# Interface mutations in a minibinder against a bacterial cold-shock domain

The starting design was a helical minibinder of 86 residues, modelled with its first two helices against the strands and adjoining loops of its target, a bacterial protein containing a cold-shock domain (CSD). All structures and effects described here were computed, and none was confirmed by experiment.

Target sequence: MEGRVRLFNEKQGYGFIEPDDPDLPKDVYVHFSAIIGGGFKSLKAGQKVKFVIIQGAKGPQAANVEIIEDSTYGK

Starting design: SIMDYYFQFFDMSNPEDVLTYLSLMFLEAREGELTSEEIARSLRRVLRYTSVRRLKRAFRRAKRELGDENEMLIRVFERVVREAEQ

Backbone model:
Amino acid sequence: MEGRVRLFNEKQGYGFIEPDDPDLPKDVYVHFSAIIGGGFKSLKAGQKVKFVIIQGAKGPQAANVEIIEDSTYGK
Amino acid sequence: SIMDYYFQFFDMSNPEDVLTYLSLMFLEAREGELTSEEIARSLRRVLRYTSVRRLKRAFRRAKRELGDENEMLIRVFERVVREAEQ
Repeated sequence: MEGRVRLFNEKQGYGFIEPDDPDLPKDVYVHFSAIIGGGFKSLKAGQKVKFVIIQGAKGPQAANVEIIEDSTYGK
Repeated sequence: SIMDYYFQFFDMSNPEDVLTYLSLMFLEAREGELTSEEIARSLRRVLRYTSVRRLKRAFRRAKRELGDENEMLIRVFERVVREAEQ
């Protein structure tokens, strides 16, 4: 499924993704360790991502997170 | 409430976590998803784990970074802070 990063605190390595589908949970927790691929595991608000939702102990959370559009923020 | 869902992911003794939580509160309020009562309850909950001074600093930073002037959220915030300072 696809969504956009609502916010991400780079210092703490946590954030929330808003799925594109309005029938899905409004915000899904994401930890930086759920980001797949090489390089720095971080997200920025407005980035487009592909992911799956898993049920964690604290509710839904994102897994297998891939950045689809990395340039939403400029520089 | 959605703010209770968010709260469980944060350590409110950490200033960056307070900032992130308040940023989410601004976003939810901007979308019309929070009542004054939910905002007040959530802010009082945060104050169990951090100081009024740290909460005020995080609120000002979140407001500045988001460019948000949600009047209801600001008014409720000021009320909760006044109560806590007495």

Binder residues Y6, F9, F10 and L24 gathered around target F16, while binder L24 and L27 covered target L7. On one side of this nonpolar patch, binder E16 and T20 hydrogen-bonded to target N9. On the other, binder Y6 hydrogen-bonded to target R6 and D27, and binder E28 and E31 formed salt bridges with target R6.

## A58E

The A58E mutant ranked far higher than the starting design and became the current lead. Position 58 lies in binder helix 4, where neither alanine nor glutamate made lasting contact with the target, so the interface contacts do not explain the gain.

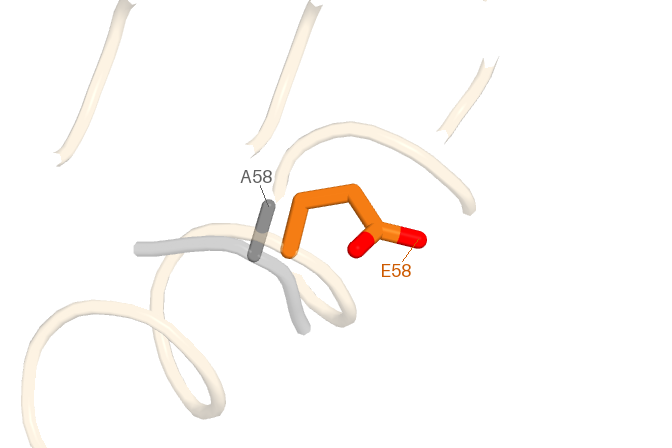
A58E, with the old side chain in gray and the new one in orange; target residues, blue in the close-ups, are too distant to appear here. These views use one predicted model apiece and draw its polar contacts as dashes; the text follows the consensus of the predictions, so the two can differ.

## Y6S/N14L

Y6S/N14L ranked lower than the current lead. In helix 1, serine still touched target F16 but lost the tyrosine's hydrogen bonds to target R6 and D27, probably for lack of reach. In the following loop, leucine gave up a faint contact with target Q12. Either mutation could have contributed.

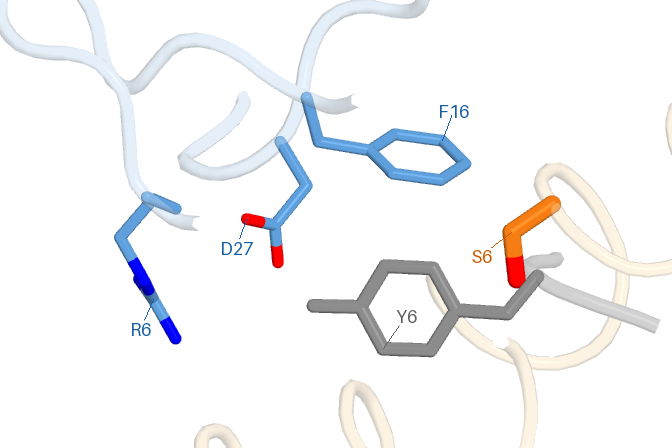
Y6S beside target R6, F16 and D27.

## Y5G/Q8E

Together, Y5G and Q8E were expected to reduce affinity sharply. In helix 1, binder Y5 had hydrogen-bonded to the backbone of target D27, and binder Q8 had rested against target K58, bonding to it through its own backbone. The mutant could not be placed reliably. Glycine removes the aromatic ring and tends to destabilize helices, though its effect was not separated from that of Q8E.

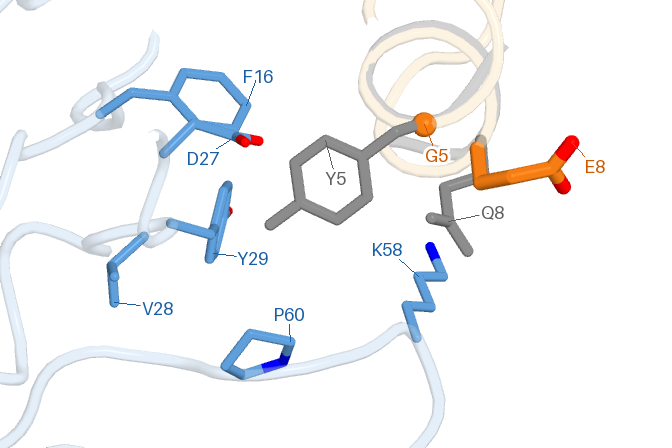
Y5G/Q8E with target F16, D27, Y29, K58 and P60.

## S23Y/L24K

The helix 2 mutant S23Y/L24K ranked far lower, and its position on the target was uncertain. Binder L24 had been seated against target L7 and F16, whereas binder S23 only grazed that leucine. A charged lysine probably suits this nonpolar patch poorly, and the bulky tyrosine may have added crowding.

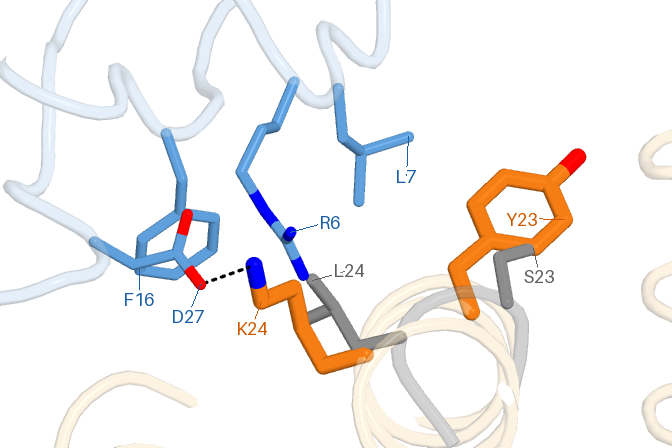
S23Y/L24K near target R6, L7, F16 and D27.

## Q8E/F9L

With Q8E/F9L, the design ranked far below the current lead. No dependable complex was predicted. Binder F9 had fitted among target F16, Y29 and K58, with binder Q8 also touching that lysine. Leucine keeps the hydrophobic character but lacks the flat ring that this aromatic surface may require, although Q8E could share the responsibility.

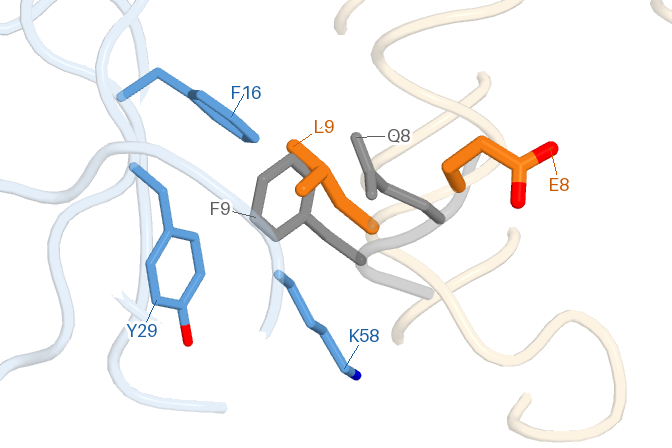
Q8E/F9L with target F16, Y29 and K58.

## Y5S/Y6V

Replacing the adjacent helix 1 tyrosines, Y5S/Y6V, was expected to reduce affinity greatly. Serine formed a hydrogen bond to target D27, and valine stayed against target F16 and D27, but the hydrogen bonds of binder Y6 disappeared. So did those from binder Q8 to target K58 and from binder E16 to target N9, suggesting a wider loosening of the interface.

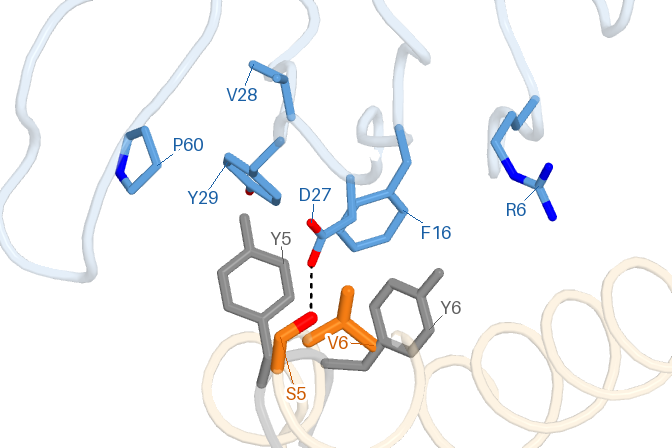
Y5S/Y6V among target R6, F16, D27, Y29 and P60.

## Q8S/L27E

Q8S/L27E ranked lower than the current lead. Serine preserved the glutamine's contacts with target K58, while glutamate in helix 2 replaced the leucine's packing against target R6 with a salt bridge. Elsewhere, binder Y5 changed backbone partners and binder E16 lost a hydrogen bond to target N9. The added charge pair apparently did not make up for these changes.

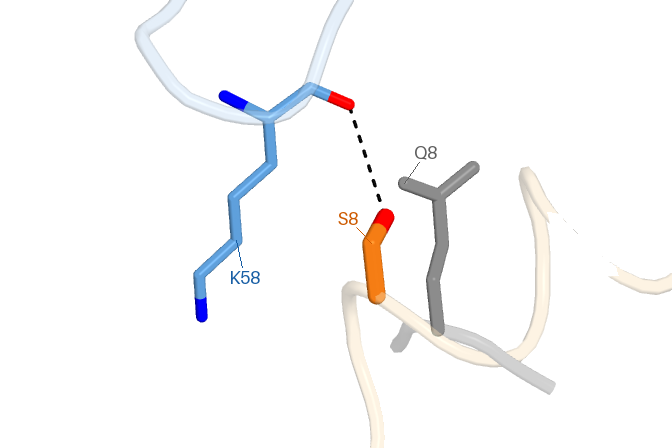
Q8S next to target K58.

## F9A

The single mutation F9A ranked far lower and left the binder without a reliable placement. Alanine removed the helix 1 ring that had contacted target F16, Y29 and K58. Because nothing else was mutated, this result points to binder position 9 as a main anchor.

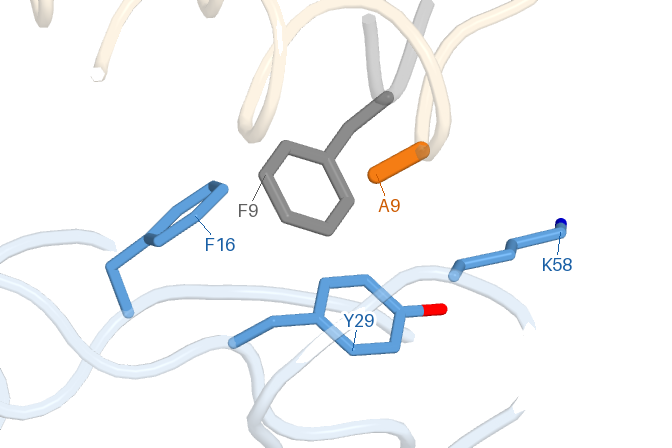
F9A facing target F16, Y29 and K58.

## E16N/E28Y

E16N/E28Y was expected to reduce affinity substantially, and its binding geometry was unresolved. In helix 2, binder E16 had hydrogen-bonded to target N9 and paired with target K11, while binder E28 had paired with target R6 and K26. Both negative charges were removed at once, so the drop may reflect either loss or the bulk of the new tyrosine.

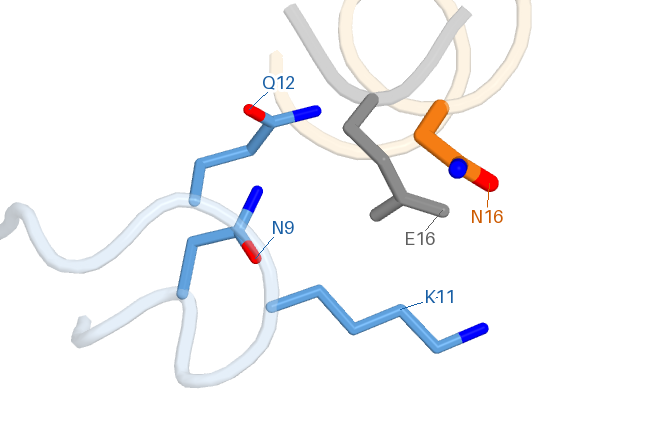
E16N with target N9, K11 and Q12.

## E33R/T50S

The loop mutations E33R/T50S ranked higher and joined A58E in the current lead. Binder E33 had only brushed target K26, and its replacement sat near target R6, a normally unfavorable meeting of like charges. Binder position 50 had no persistent target contact before or after. Binder E28 and E31 lost salt bridges to target K26, and binder Q8 lost its hydrogen bond to target K58. These contacts leave the improvement unexplained.

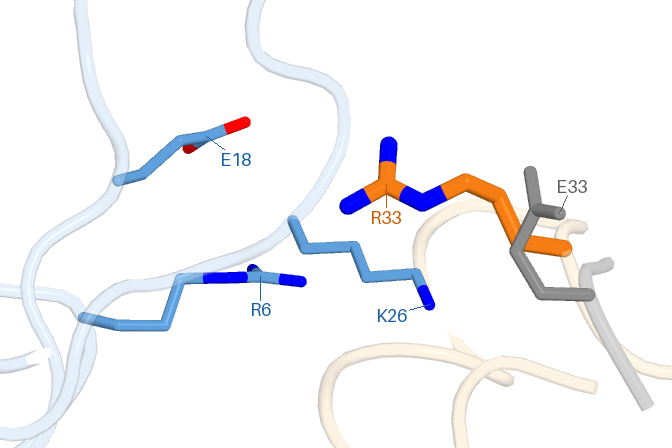
E33R near target R6, E18 and K26.

## T20P/L24E

T20P/L24E ranked far lower than the current lead, with no trustworthy model of the complex. Binder T20 had hydrogen-bonded to target N9 and Y14, and binder L24 had covered target L7 and F16. Proline removes the hydroxyl and may distort helix 2. Glutamate, like the earlier lysine, put a charge at a position facing nonpolar residues, although neither was tested alone.

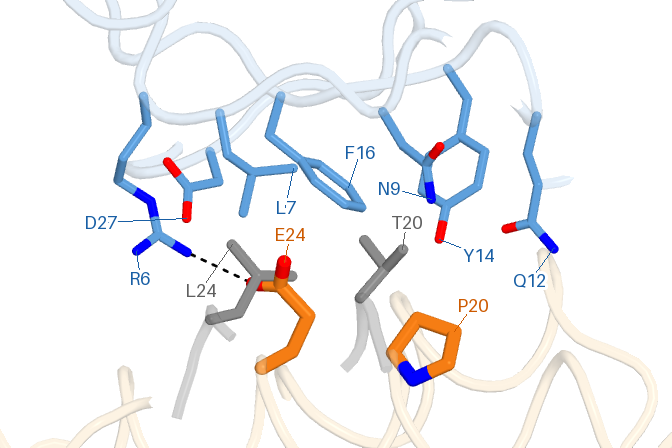
T20P/L24E with target L7, N9, Y14, F16 and their neighbors.

## Y5A/E16D

The pair Y5A/E16D was expected to reduce affinity markedly. Binder Y5 had contacted target K26 and the backbone of target D27, while binder E16 had reached target N9 and Q12. Aspartate keeps the charge on a shorter side chain, so lost reach may have mattered alongside the missing ring. The mutant's placement was too uncertain to show new contacts.

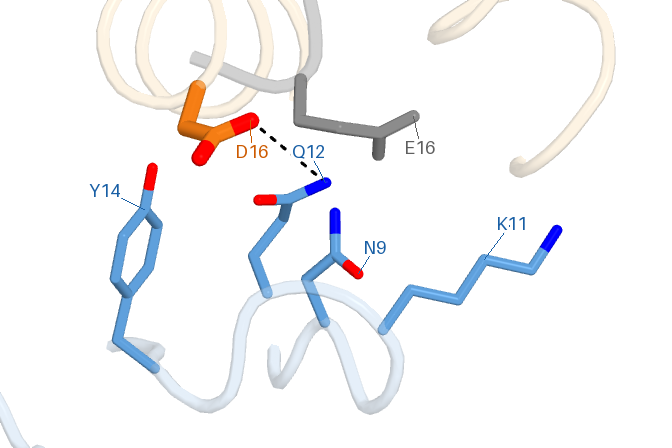
E16D beside target N9, K11, Q12 and Y14.

## F9Y/E28A

F9Y/E28A ranked higher, and both mutations were carried forward. Tyrosine retained the ring contacts with target F16, Y29 and K58, reached target G59 and added a hydrogen bond to the backbone of target P60. Alanine gave up a salt bridge to target R6 but also removed a negative charge near target D27. Binder N14 gained a hydrogen bond to target Q12. The new hydroxyl, reduced repulsion or both could account for the gain.

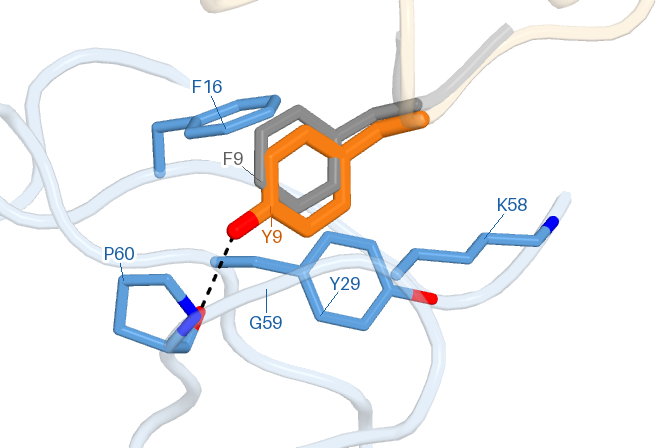
F9Y among target F16, Y29, K58, G59 and P60.

## Y6F/E31Q

Against the current lead, Y6F/E31Q ranked far lower and could not be positioned with confidence. Both mutations roughly preserve shape while changing the chemistry. Phenylalanine lacks the hydroxyl that had bonded to target D27, and glutamine in helix 2 lacks the charge that had paired with target R6. Either loss may have mattered.

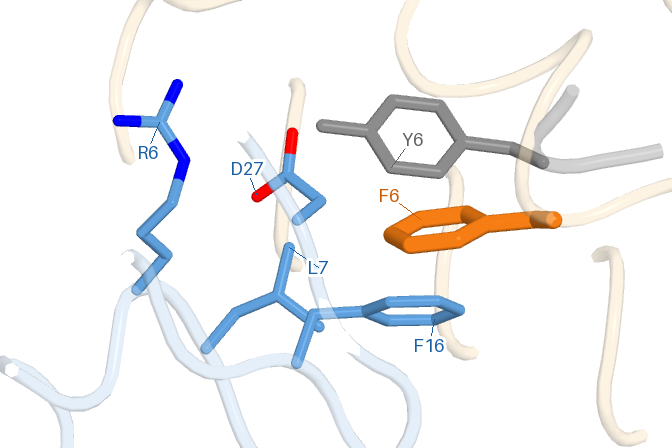
Y6F with target R6, L7, F16 and D27.

## Y5D/T20F

A large reduction in affinity was expected for Y5D/T20F, which yielded no reliable binding arrangement. Aspartate introduced a negative charge where tyrosine had contacted target K26 and the backbone of acidic D27. Phenylalanine replaced a small side chain that had bonded to target N9 and rested on target Y14. Repulsion and crowding are both plausible causes.

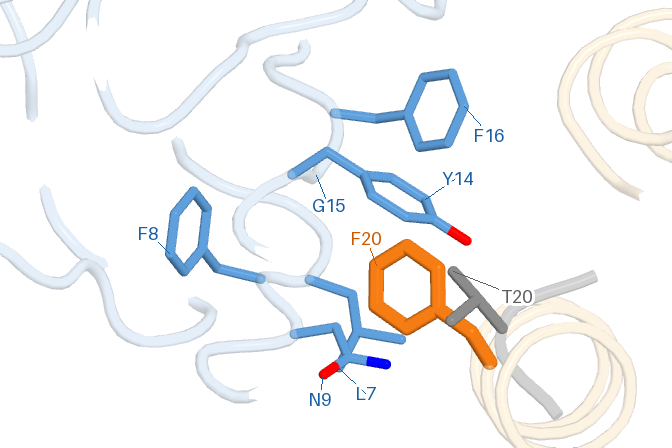
T20F near target L7, N9, Y14 and F16.

## F10M

On its own, F10M ranked lower. In the loop after helix 1, methionine touched target Y14 and F16 just as phenylalanine had. However, binder Y9 lost its contacts with target G59 and P60, and binder Y5 shifted from target K26 toward F16, Y29 and P60. The rigid phenyl ring may hold the neighboring helix in place better than a flexible chain.

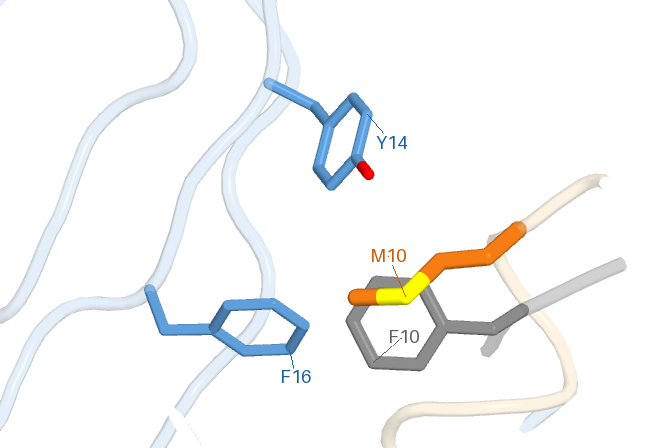
F10M against target Y14 and F16.

## Y5F/F10N

The Y5F/F10N mutant ranked far lower. Phenylalanine at binder position 5 lay against target F16 and D27 without the former backbone hydrogen bond. Asparagine bonded to target Y14 but no longer touched target F16, and binder Y9 again lost target G59 and P60. As with F10M, replacing the loop's phenyl ring may have unsettled the aromatic cluster, though Y5F could also have contributed.

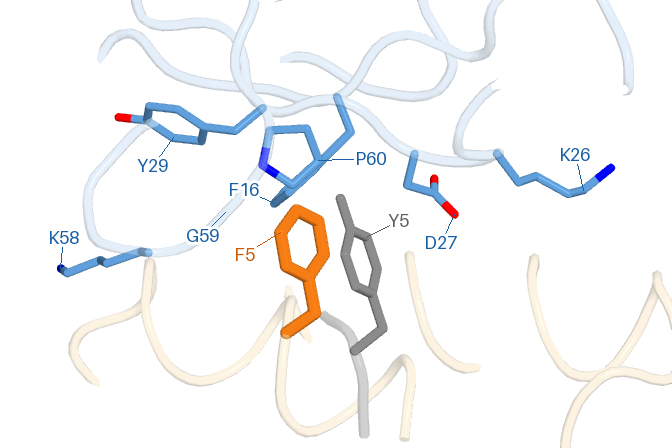
Y5F with target F16, K26, D27, Y29 and nearby loop residues.

## Y6F

Y6F alone was expected to reduce affinity greatly. The ring remained against target F16 and D27, but its hydrogen bond to that aspartate was gone. Binder Y5, Y9 and N14 also lost contacts, while binder Q8 and R33 gained polar ones. This isolates the tyrosine hydroxyl as important, in keeping with the lower rank of every mutant altered here, though the contacts do not explain why Y6S/N14L fell less.

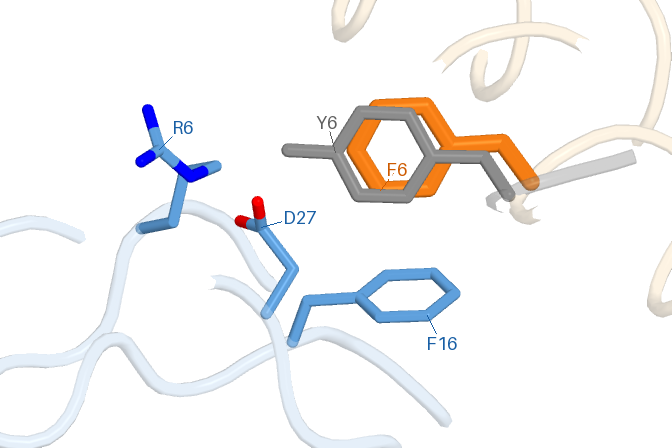
Y6F beside target R6, F16 and D27.

## F10W/E16D

F10W/E16D ranked far lower, and the binder sat differently on the target. Tryptophan kept target F16 but exchanged target Y14 for K58, bonding to the lysine's backbone. Aspartate retained none of the glutamate's contacts with target N9, K11 and Q12. The larger ring, the shorter acid or both may have driven the shift.

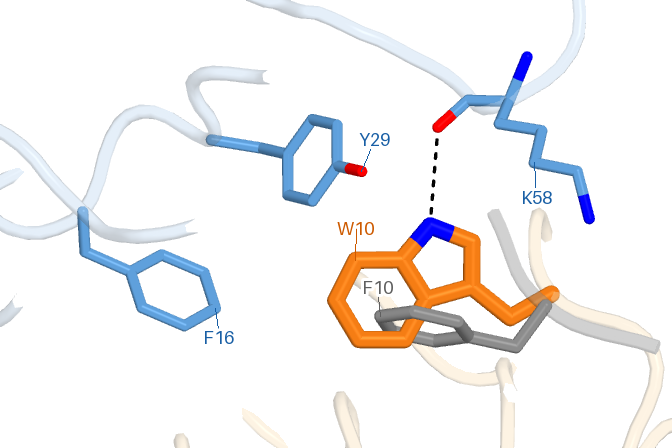
F10W with target F16, Y29 and K58, the old binder superimposed on the new pose.

## Final design: F9Y/E28A/E33R/T50S/A58E

The best design overall carried F9Y/E28A/E33R/T50S/A58E. It ranked far higher than the starting design, and its interface was predicted with confidence.

Final sequence: SIMDYYFQYFDMSNPEDVLTYLSLMFLAAREGRLTSEEIARSLRRVLRYSSVRRLKREFRRAKRELGDENEMLIRVFERVVREAEQ

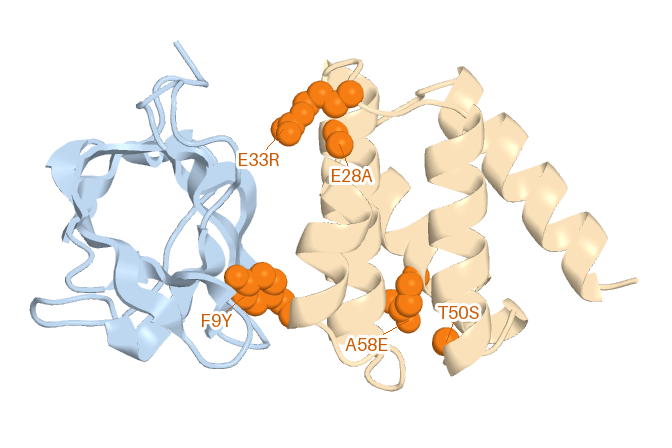
The final complex, with the target in pale blue, the binder in pale orange and side chains that differ from the start as orange spheres.

## What the predictions favor

The predictions favor a binder that surrounds target F16 with aromatic rings and secures them with hydrogen bonds. Single mutations support tyrosine at binder position 6, bonding to target D27, a large side chain at position 9 and phenylalanine at position 10. At position 9, tyrosine also reached the target backbone and ranked higher in combination with E28A.

Paired mutations give less direct support to binder Y5 beside target D27, binder L24 and L27 over target L7 and R6, and binder E31 opposite that arginine. Near target N9, they point to a full-length glutamate at binder position 16 and a small hydrogen-bonding residue such as threonine at position 20. A58E and E33R/T50S were favored for reasons the contacts did not reveal.

The modelled results argue against removing the hydroxyl of binder Y6, shrinking the aromatic anchors, placing a charge at position 24, shortening binder E16, or putting proline or a bulky ring at position 20.